# A minibinder interface on a tropinone reductase-like protein

A single tyrosine was the only aromatic residue at the site studied here, a surface of exposed strands and flanking helices on a tropinone reductase-like protein from the BOP clade of grasses. A 63-residue minibinder was edited against this site, and each candidate was compared with the current lead, the best design up to that point. All structures were predicted, and all outcomes came from a model's assessment of those interfaces, not from measurement.

Target sequence: MAVAGCGSREERWSLAGATALVTGGSKGIGHAIVEELAGFGARVHTCSRNAAELEECRRLWEEKNLRVTVSVCDVLVRAQREKLMETVRQTFDGKLDILVDSEYMKQENSKTLLGRSGKPVEIASAVSFLCMPAASYITGQVICIDGGRTISS

Starting binder: VGIHVFNARQAREIVRGRGEPELDDFESEDERFAFVSLLETVFDRFADVIVVFVHPRPRRRPR

Here is the predicted structure of the unmutated complex.
Amino acid sequence: MAVAGCGSREERWSLAGATALVTGGSKGIGHAIVEELAGFGARVHTCSRNAAELEECRRLWEEKNLRVTVSVCDVLVRAQREKLMETVRQTFDGKLDILVDSEYMKQENSKTLLGRSGKPVEIASAVSFLCMPAASYITGQVICIDGGRTISS
Amino acid sequence: VGIHVFNARQAREIVRGRGEPELDDFESEDERFAFVSLLETVFDRFADVIVVFVHPRPRRRPR
Repeated sequence: MAVAGCGSREERWSLAGATALVTGGSKGIGHAIVEELAGFGARVHTCSRNAAELEECRRLWEEKNLRVTVSVCDVLVRAQREKLMETVRQTFDGKLDILVDSEYMKQENSKTLLGRSGKPVEIASAVSFLCMPAASYITGQVICIDGGRTISS
Repeated sequence: VGIHVFNARQAREIVRGRGEPELDDFESEDERFAFVSLLETVFDRFADVIVVFVHPRPRRRPR
């Protein structure tokens, strides 16, 4: 992790003090990722193209006392991406530790080796772990989370 | 669901066109372009960012 050293077990398994940008955080897996990162102590900024969904999320996150800020942004548009980065810079006082790009997620409901579809929080758990100091040696990898579907033939 | 994770060094090499490996696991060229474009914008402003990309169906990575 870029902010803190890898000391105690509590520090290695925490996102306290981290700053994160999550694209596509207004619904589905992106929404779950925002909640999970913030739940582990991160300050999170998220964006999507849907202003109404974002405002609903903002209210819900505020009720949960999660540190999440929102802005509307179409990341495919350069001017909007640049405005988003300035907002993030100001919000996080110049420091961004984590970027999660989840803009293109679709829900999948096929059966797996676990006998059920995966829940968004199950994906968010893996993403959160990969962002922690405990996972700092894991890089350049693709991790498949599908309840054994890809491996089963 | 596939989760790609890159430390800041690997992510910066992707932006510079020197990254290993290529981002062949994306489902489309548009998806790849969007991801790289976002990374470029982030690394114009920030240095030590861990990057995670989440997509619906990972393809097996060619060797």

The binder's first strand paired with the target between Gly140 and Ile145, and its second strand between Asp97 and Asp101. Its second helix ran from the target's tyrosine, Tyr104, towards Met85. Below, edited residues always belong to the binder, and the residues they touch to the target.

## The strands and the second helix

The first candidate changed Val5 to Gly and Val51 to Leu. Val5 had packed against Leu130 and Ile138, and Val51 against Leu99. It ranked worse than the starting design. Leu51 still reached Leu99, but Gly5 lost both side-chain contacts and a backbone hydrogen bond to Gln141. Glycine offers no hydrophobic cover and favors strands poorly, making it the likelier cause.

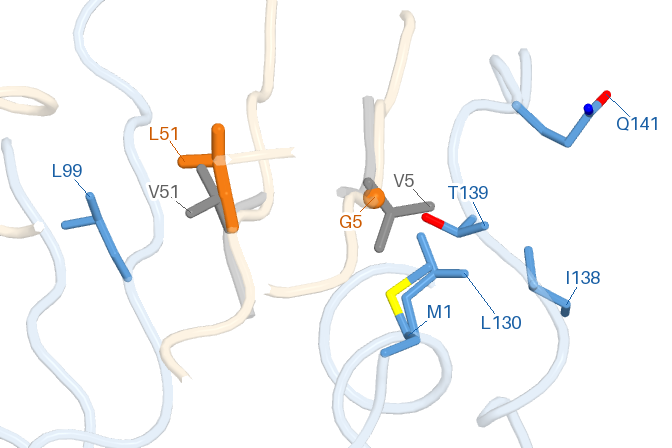
Val5 to Gly and Val51 to Leu near target Leu99, Leu130 and Ile138, with old side chains gray, new ones orange and target residues blue. The close-ups each come from a single predicted structure, whose polar contacts are dashed; some don't hold up in repeat predictions, and the text doesn't count them.

Next came Ala34 to Arg and Val49 to Thr. The alanine had rested on Tyr104, and the valine along Leu96 to Leu99. This candidate ranked better and became the current lead. Arg34 formed a salt bridge with Asp101 and lay against Val75 and Leu76. Thr49, similar in shape to valine, kept most of the packing and added a hydrogen bond to the Leu96 backbone. Either new polar interaction could have contributed.

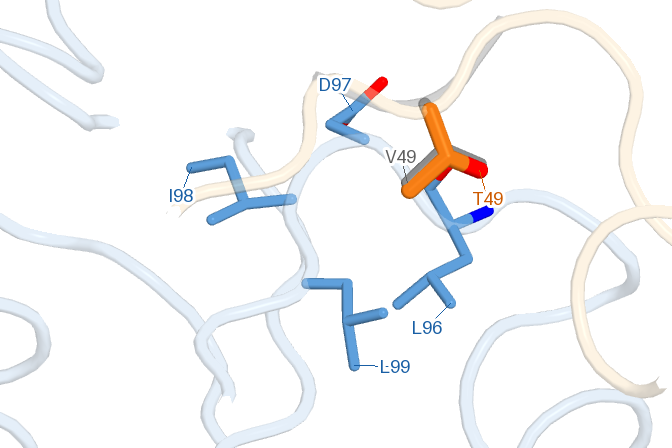
Val49 to Thr beside target Leu96, Asp97, Ile98 and Leu99.

Arg45 to Glu was then paired with Phe46 to Tyr. Arg45 had bridged to Glu82 and touched Met85, while Phe46 sat in a pocket of Met85, Val88, Arg89, Gly94, Lys95 and Leu96. The pair ranked far worse. Glu45 found a different salt bridge, with Arg89, and Tyr46 retained only Met85 and Leu96. The pocket may have had no room for a hydroxyl, although the charge reversal could also have mattered.

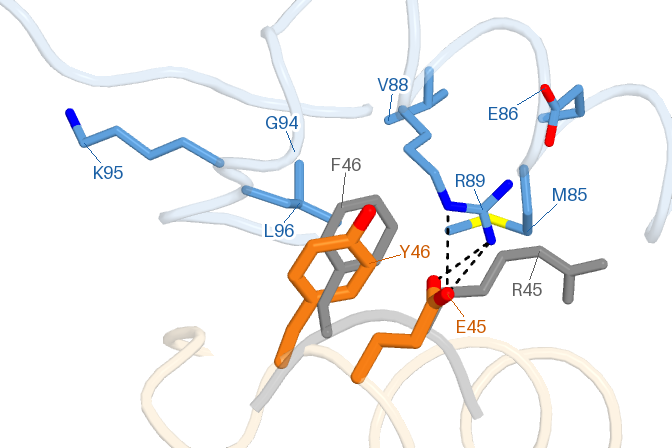
Phe46 to Tyr and Arg45 to Glu near target Met85, Val88, Arg89 and Leu96.

Another candidate carried Val52 to Met and Arg60 to Ala, replacing a residue that packed on Val100 and Val127 and one that hydrogen-bonded to the Thr150 backbone. Its ranking was about the same, and it was not adopted. Met52 preserved the strand pairing and exchanged Val127 for Leu130 and Cys131, while Ala60 had no stable partner. The hydrophobic patch apparently accommodated a longer side chain.

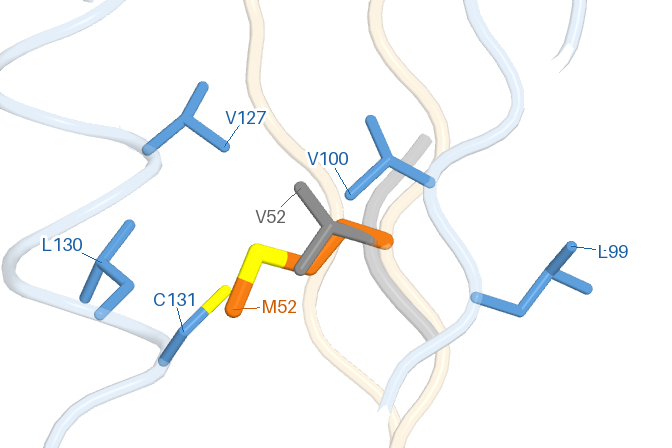
Val52 to Met among target Val100, Val127, Leu130 and Cys131.

Ser37 to Glu, at a residue that only grazed Arg81, accompanied Phe46 to Tyr in the pocket. The result ranked far worse. Glu37 gained a salt bridge with Arg81, but Tyr46 lost Val88, Arg89 and Gly94. With Arg45 unedited this time, suspicion fell more heavily on the tyrosine.

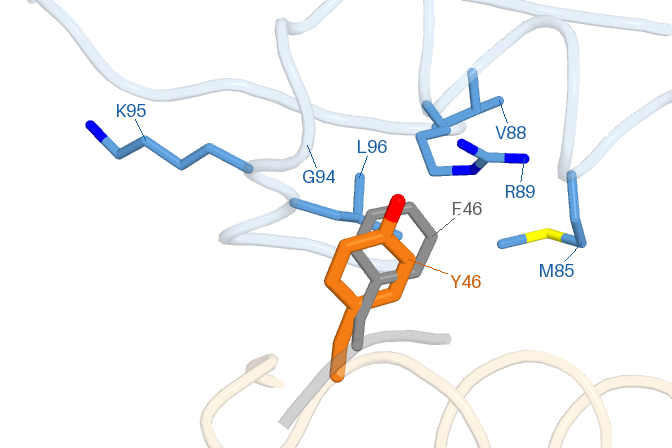
Phe46 to Tyr with target Met85, Val88, Arg89, Gly94, Lys95 and Leu96.

Gly2 to Leu and Glu22 to Arg altered a strand residue that scarcely met Ile143 and a loop residue with no lasting contact. Together they ranked better, and both entered the current lead. Leu2 packed on Val142 and Cys144, whereas Arg22 remained without a partner. Covering that hydrophobic face of the target strand was the more plausible benefit, though it was not tested alone.

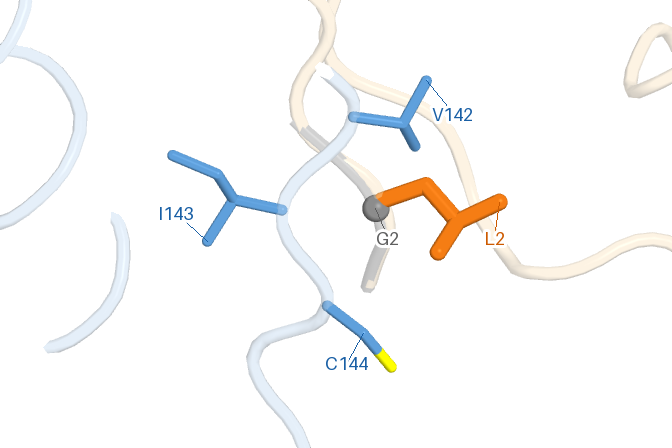
Gly2 to Leu against target Val142, Ile143 and Cys144.

## The loops and helices around the strands

Phe6 to Leu and Phe46 to Leu exchanged two aromatic rings, one skimming Thr139 and Gly140 and the other filling the pocket. This candidate ranked far worse. Leu6 remained marginal, and Leu46 left the pocket, only brushing Leu99. Hydrophobicity alone seemed insufficient to hold that position in place.

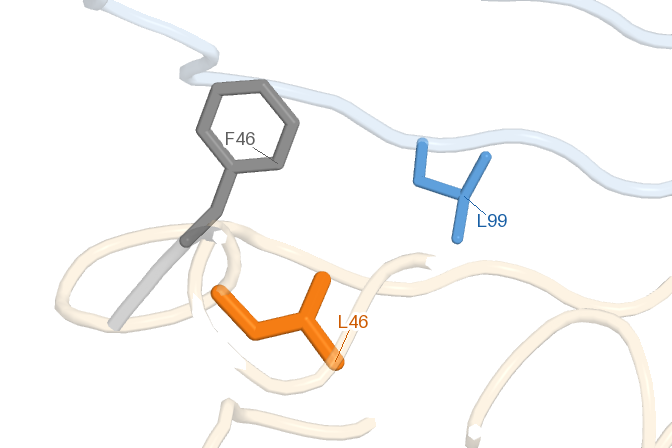
Phe46 to Leu near target Leu99, with the earlier binder superposed on the new pose.

In the second helix, Asp30 to Glu lengthened a residue with no stable contact, and Ser37 to Ala removed a hydroxyl at the fringe of Arg81. Ranking better, this candidate became the current lead. Glu30 and the binder's Phe33 now reached Leu76, and Ala37 packed on Arg81. Both new residues favor helices more than the old ones, so a steadier, more closely seated helix may have been responsible.

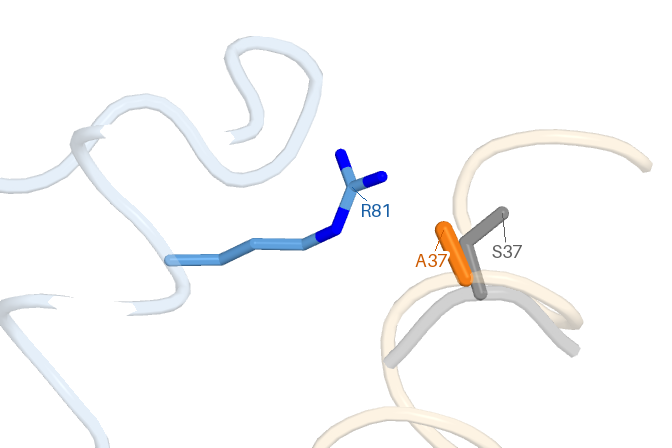
Ser37 to Ala beside target Arg81.

Glu31 to Thr and Phe46 to Val followed. Glu31 had packed on Tyr104 and shared a backbone hydrogen bond with it, and Phe46 still occupied its pocket. The combination ranked far worse. Thr31 hydrogen-bonded to Glu103 instead, while Val46 reached only Leu96. Valine was probably too short to span the pocket, and the lost Tyr104 contact may have added to the cost.

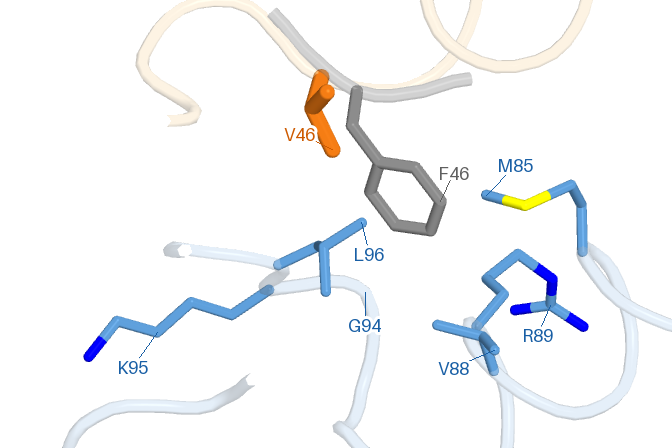
Phe46 to Val near target Val88, Arg89, Gly94, Lys95 and Leu96.

The next edits were Gln10 to Ser and Glu20 to Tyr. Gln10, in the first helix, had hydrogen-bonded to Thr139 and the Gly140 backbone, while Glu20 lightly touched Val142. They ranked far worse, and neither new residue held a contact. Serine presumably could not cross the gap that the glutamine amide had bridged, although the tyrosine's share remained unknown.

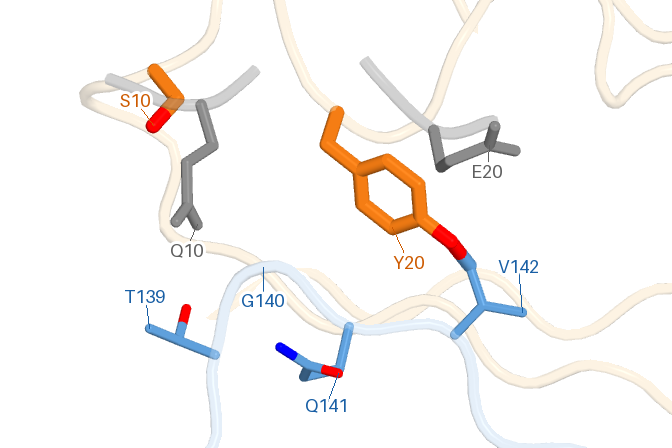
Gln10 to Ser and Glu20 to Tyr near target Thr139, Gly140, Gln141 and Val142.

Glu31 to Trp and Phe46 to Asn acted on the Tyr104 contact and the pocket together. Here the design ranked far worse. Trp31 left Tyr104 and merely grazed Asp101, and Asn46 stayed at the rim by Gly94, Lys95 and Leu96. A small polar amide was likely a poor substitute for a broad nonpolar ring.

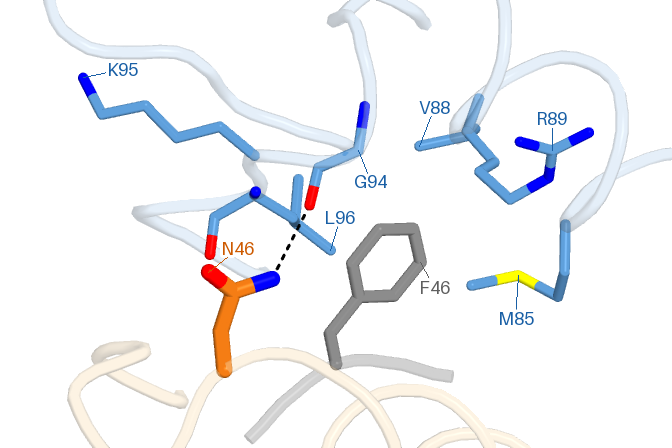
Phe46 to Asn beside target Gly94, Lys95 and Leu96.

## The termini and the approach to the second strand

Val1 to Met replaced a residue packed on Met105 and Ile123, and Arg61 to His one with no regular partner. The ranking was essentially unchanged, so the current lead stood. Met1 kept those contacts and the backbone bond to Ile145, and also reached Ile29, while His61 stayed free. Valine seemed already to supply enough hydrophobic bulk.

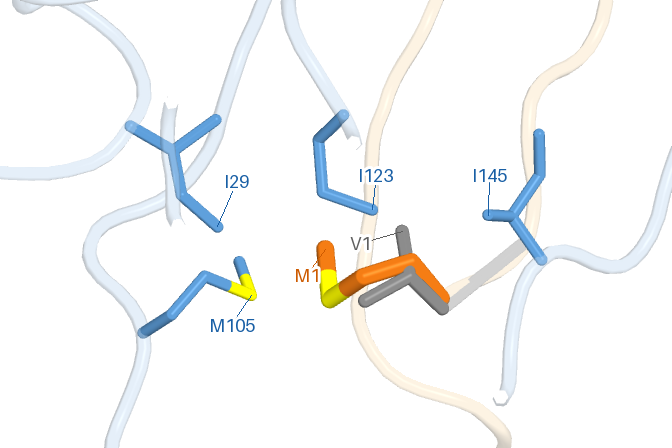
Val1 to Met among target Ile29, Met105, Ile123 and Ile145.

Asp48 to Asn and Arg60 to Gln neutralized two charges, the first just touching Leu96 and Asp97 and the second by then without a stable contact. This candidate ranked about level with the current lead and was set aside. Both new residues were as peripheral as the old, suggesting that these charges mattered little.

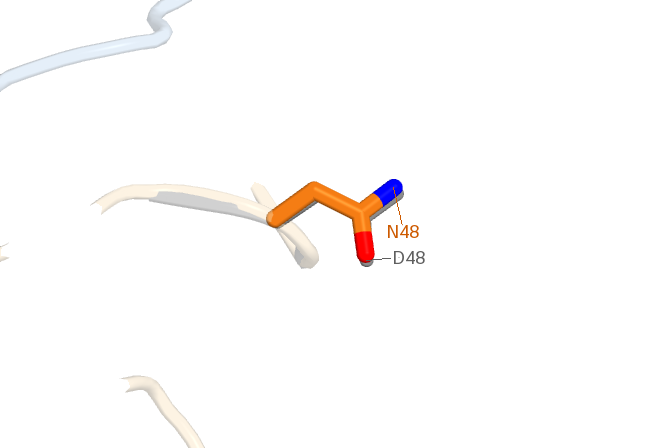
Asp48 to Asn, with no target residue close enough to be drawn.

Phe33 to Gln changed a residue lying on Leu76, while Asp48 to Val changed the one at the edge of Leu96 and Asp97. The pair ranked worse. Val48 gained packing on Leu96 and Ile98, but Gln33 made no stable contact, and the binder's Glu30 and Ala37 lost their hold on Leu76 and Arg81. Loosening of the helix may have outweighed the new loop contacts.

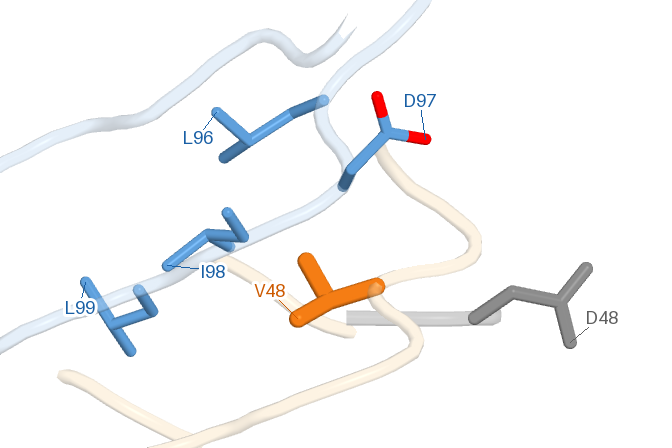
Asp48 to Val beside target Leu96, Asp97, Ile98 and Leu99.

Arg32 to Met and Phe35 to Tyr involved two helix residues in only faint contact with Tyr104 and, for Phe35, Asp101. The candidate ranked far worse. Neither replacement touched the target consistently, but such small contact losses did not explain the size of the effect. The binder's own packing may have been disturbed.

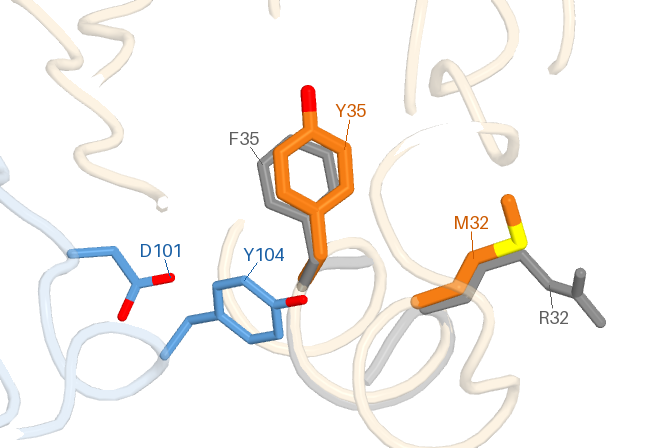
Phe35 to Tyr and Arg32 to Met near target Asp101 and Tyr104.

Asp48 to Phe, at the peripheral loop position, was combined with Thr49 to Ser, where threonine had packed along Leu96 to Leu99 and bonded to the Leu96 backbone. This design ranked worse. Both new residues only brushed Leu96 and Asp97. Serine kept a hydroxyl yet lost the hydrogen bond, suggesting that threonine's methyl group helped seat the residue.

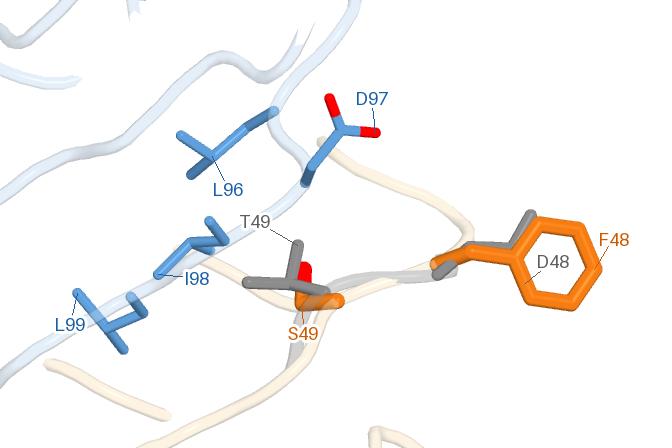
Thr49 to Ser and Asp48 to Phe along target Leu96, Asp97, Ile98 and Leu99.

Phe46 to Leu in the pocket was joined by Val52 to Ala, at a strand residue resting on Val127. These edits ranked far worse. Leu46 had no stable contact, and Ala52 kept its backbone bonds but lost Val127. The earlier leucine candidate had fared similarly with Val52 intact, so the alanine's own cost was uncertain.

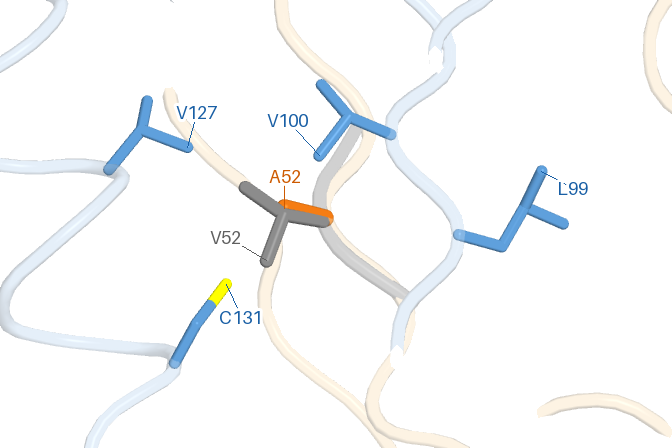
Val52 to Ala near target Leu99, Val100, Val127 and Cys131.

## The interface as a whole

The best design carried Gly2 to Leu, Glu22 to Arg, Asp30 to Glu, Ala34 to Arg, Ser37 to Ala and Val49 to Thr. It ranked far better than the start, and its interface was predicted with confidence.

Final binder: VLIHVFNARQAREIVRGRGEPRLDDFESEEERFRFVALLETVFDRFADTIVVFVHPRPRRRPR

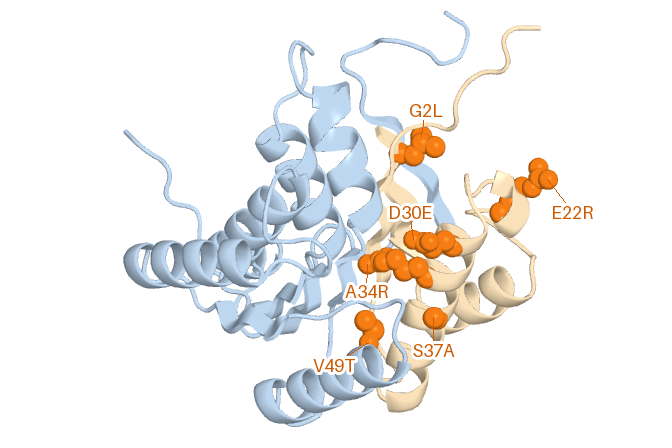
The final complex, with the target pale blue, the binder pale orange and side chains that differ from the start shown as orange spheres.

The predictions favored a binder that paired with both target strands and covered the nearby hydrophobic surface, with Leu2 on the target's Val142 and Cys144 and Val5 on its Ile138. Valine or methionine served about equally at binder positions 1 and 52. Phenylalanine was the clearest preference, at position 46: every candidate with Tyr, Leu, Val or Asn there ranked far worse, although each carried a second edit.

Favored polar residues had specific partners. The binder's Gln10 reached the target's Thr139 and Gly140, Arg34 met Asp101 and Glu103, and Thr49 bonded to the Leu96 backbone. Along the helix, the better designs placed Glu30 and Phe33 on the target's Leu76, Glu31 on Tyr104 and a small Ala37 against Arg81.

Because edits came in pairs, these preferences remained inferences. The predictions argued against shortening binder residues 5, 10 or 49, replacing Arg32 and Phe35 together, or accepting a new salt bridge at the expense of the ring in the target's Val88 and Leu96 pocket.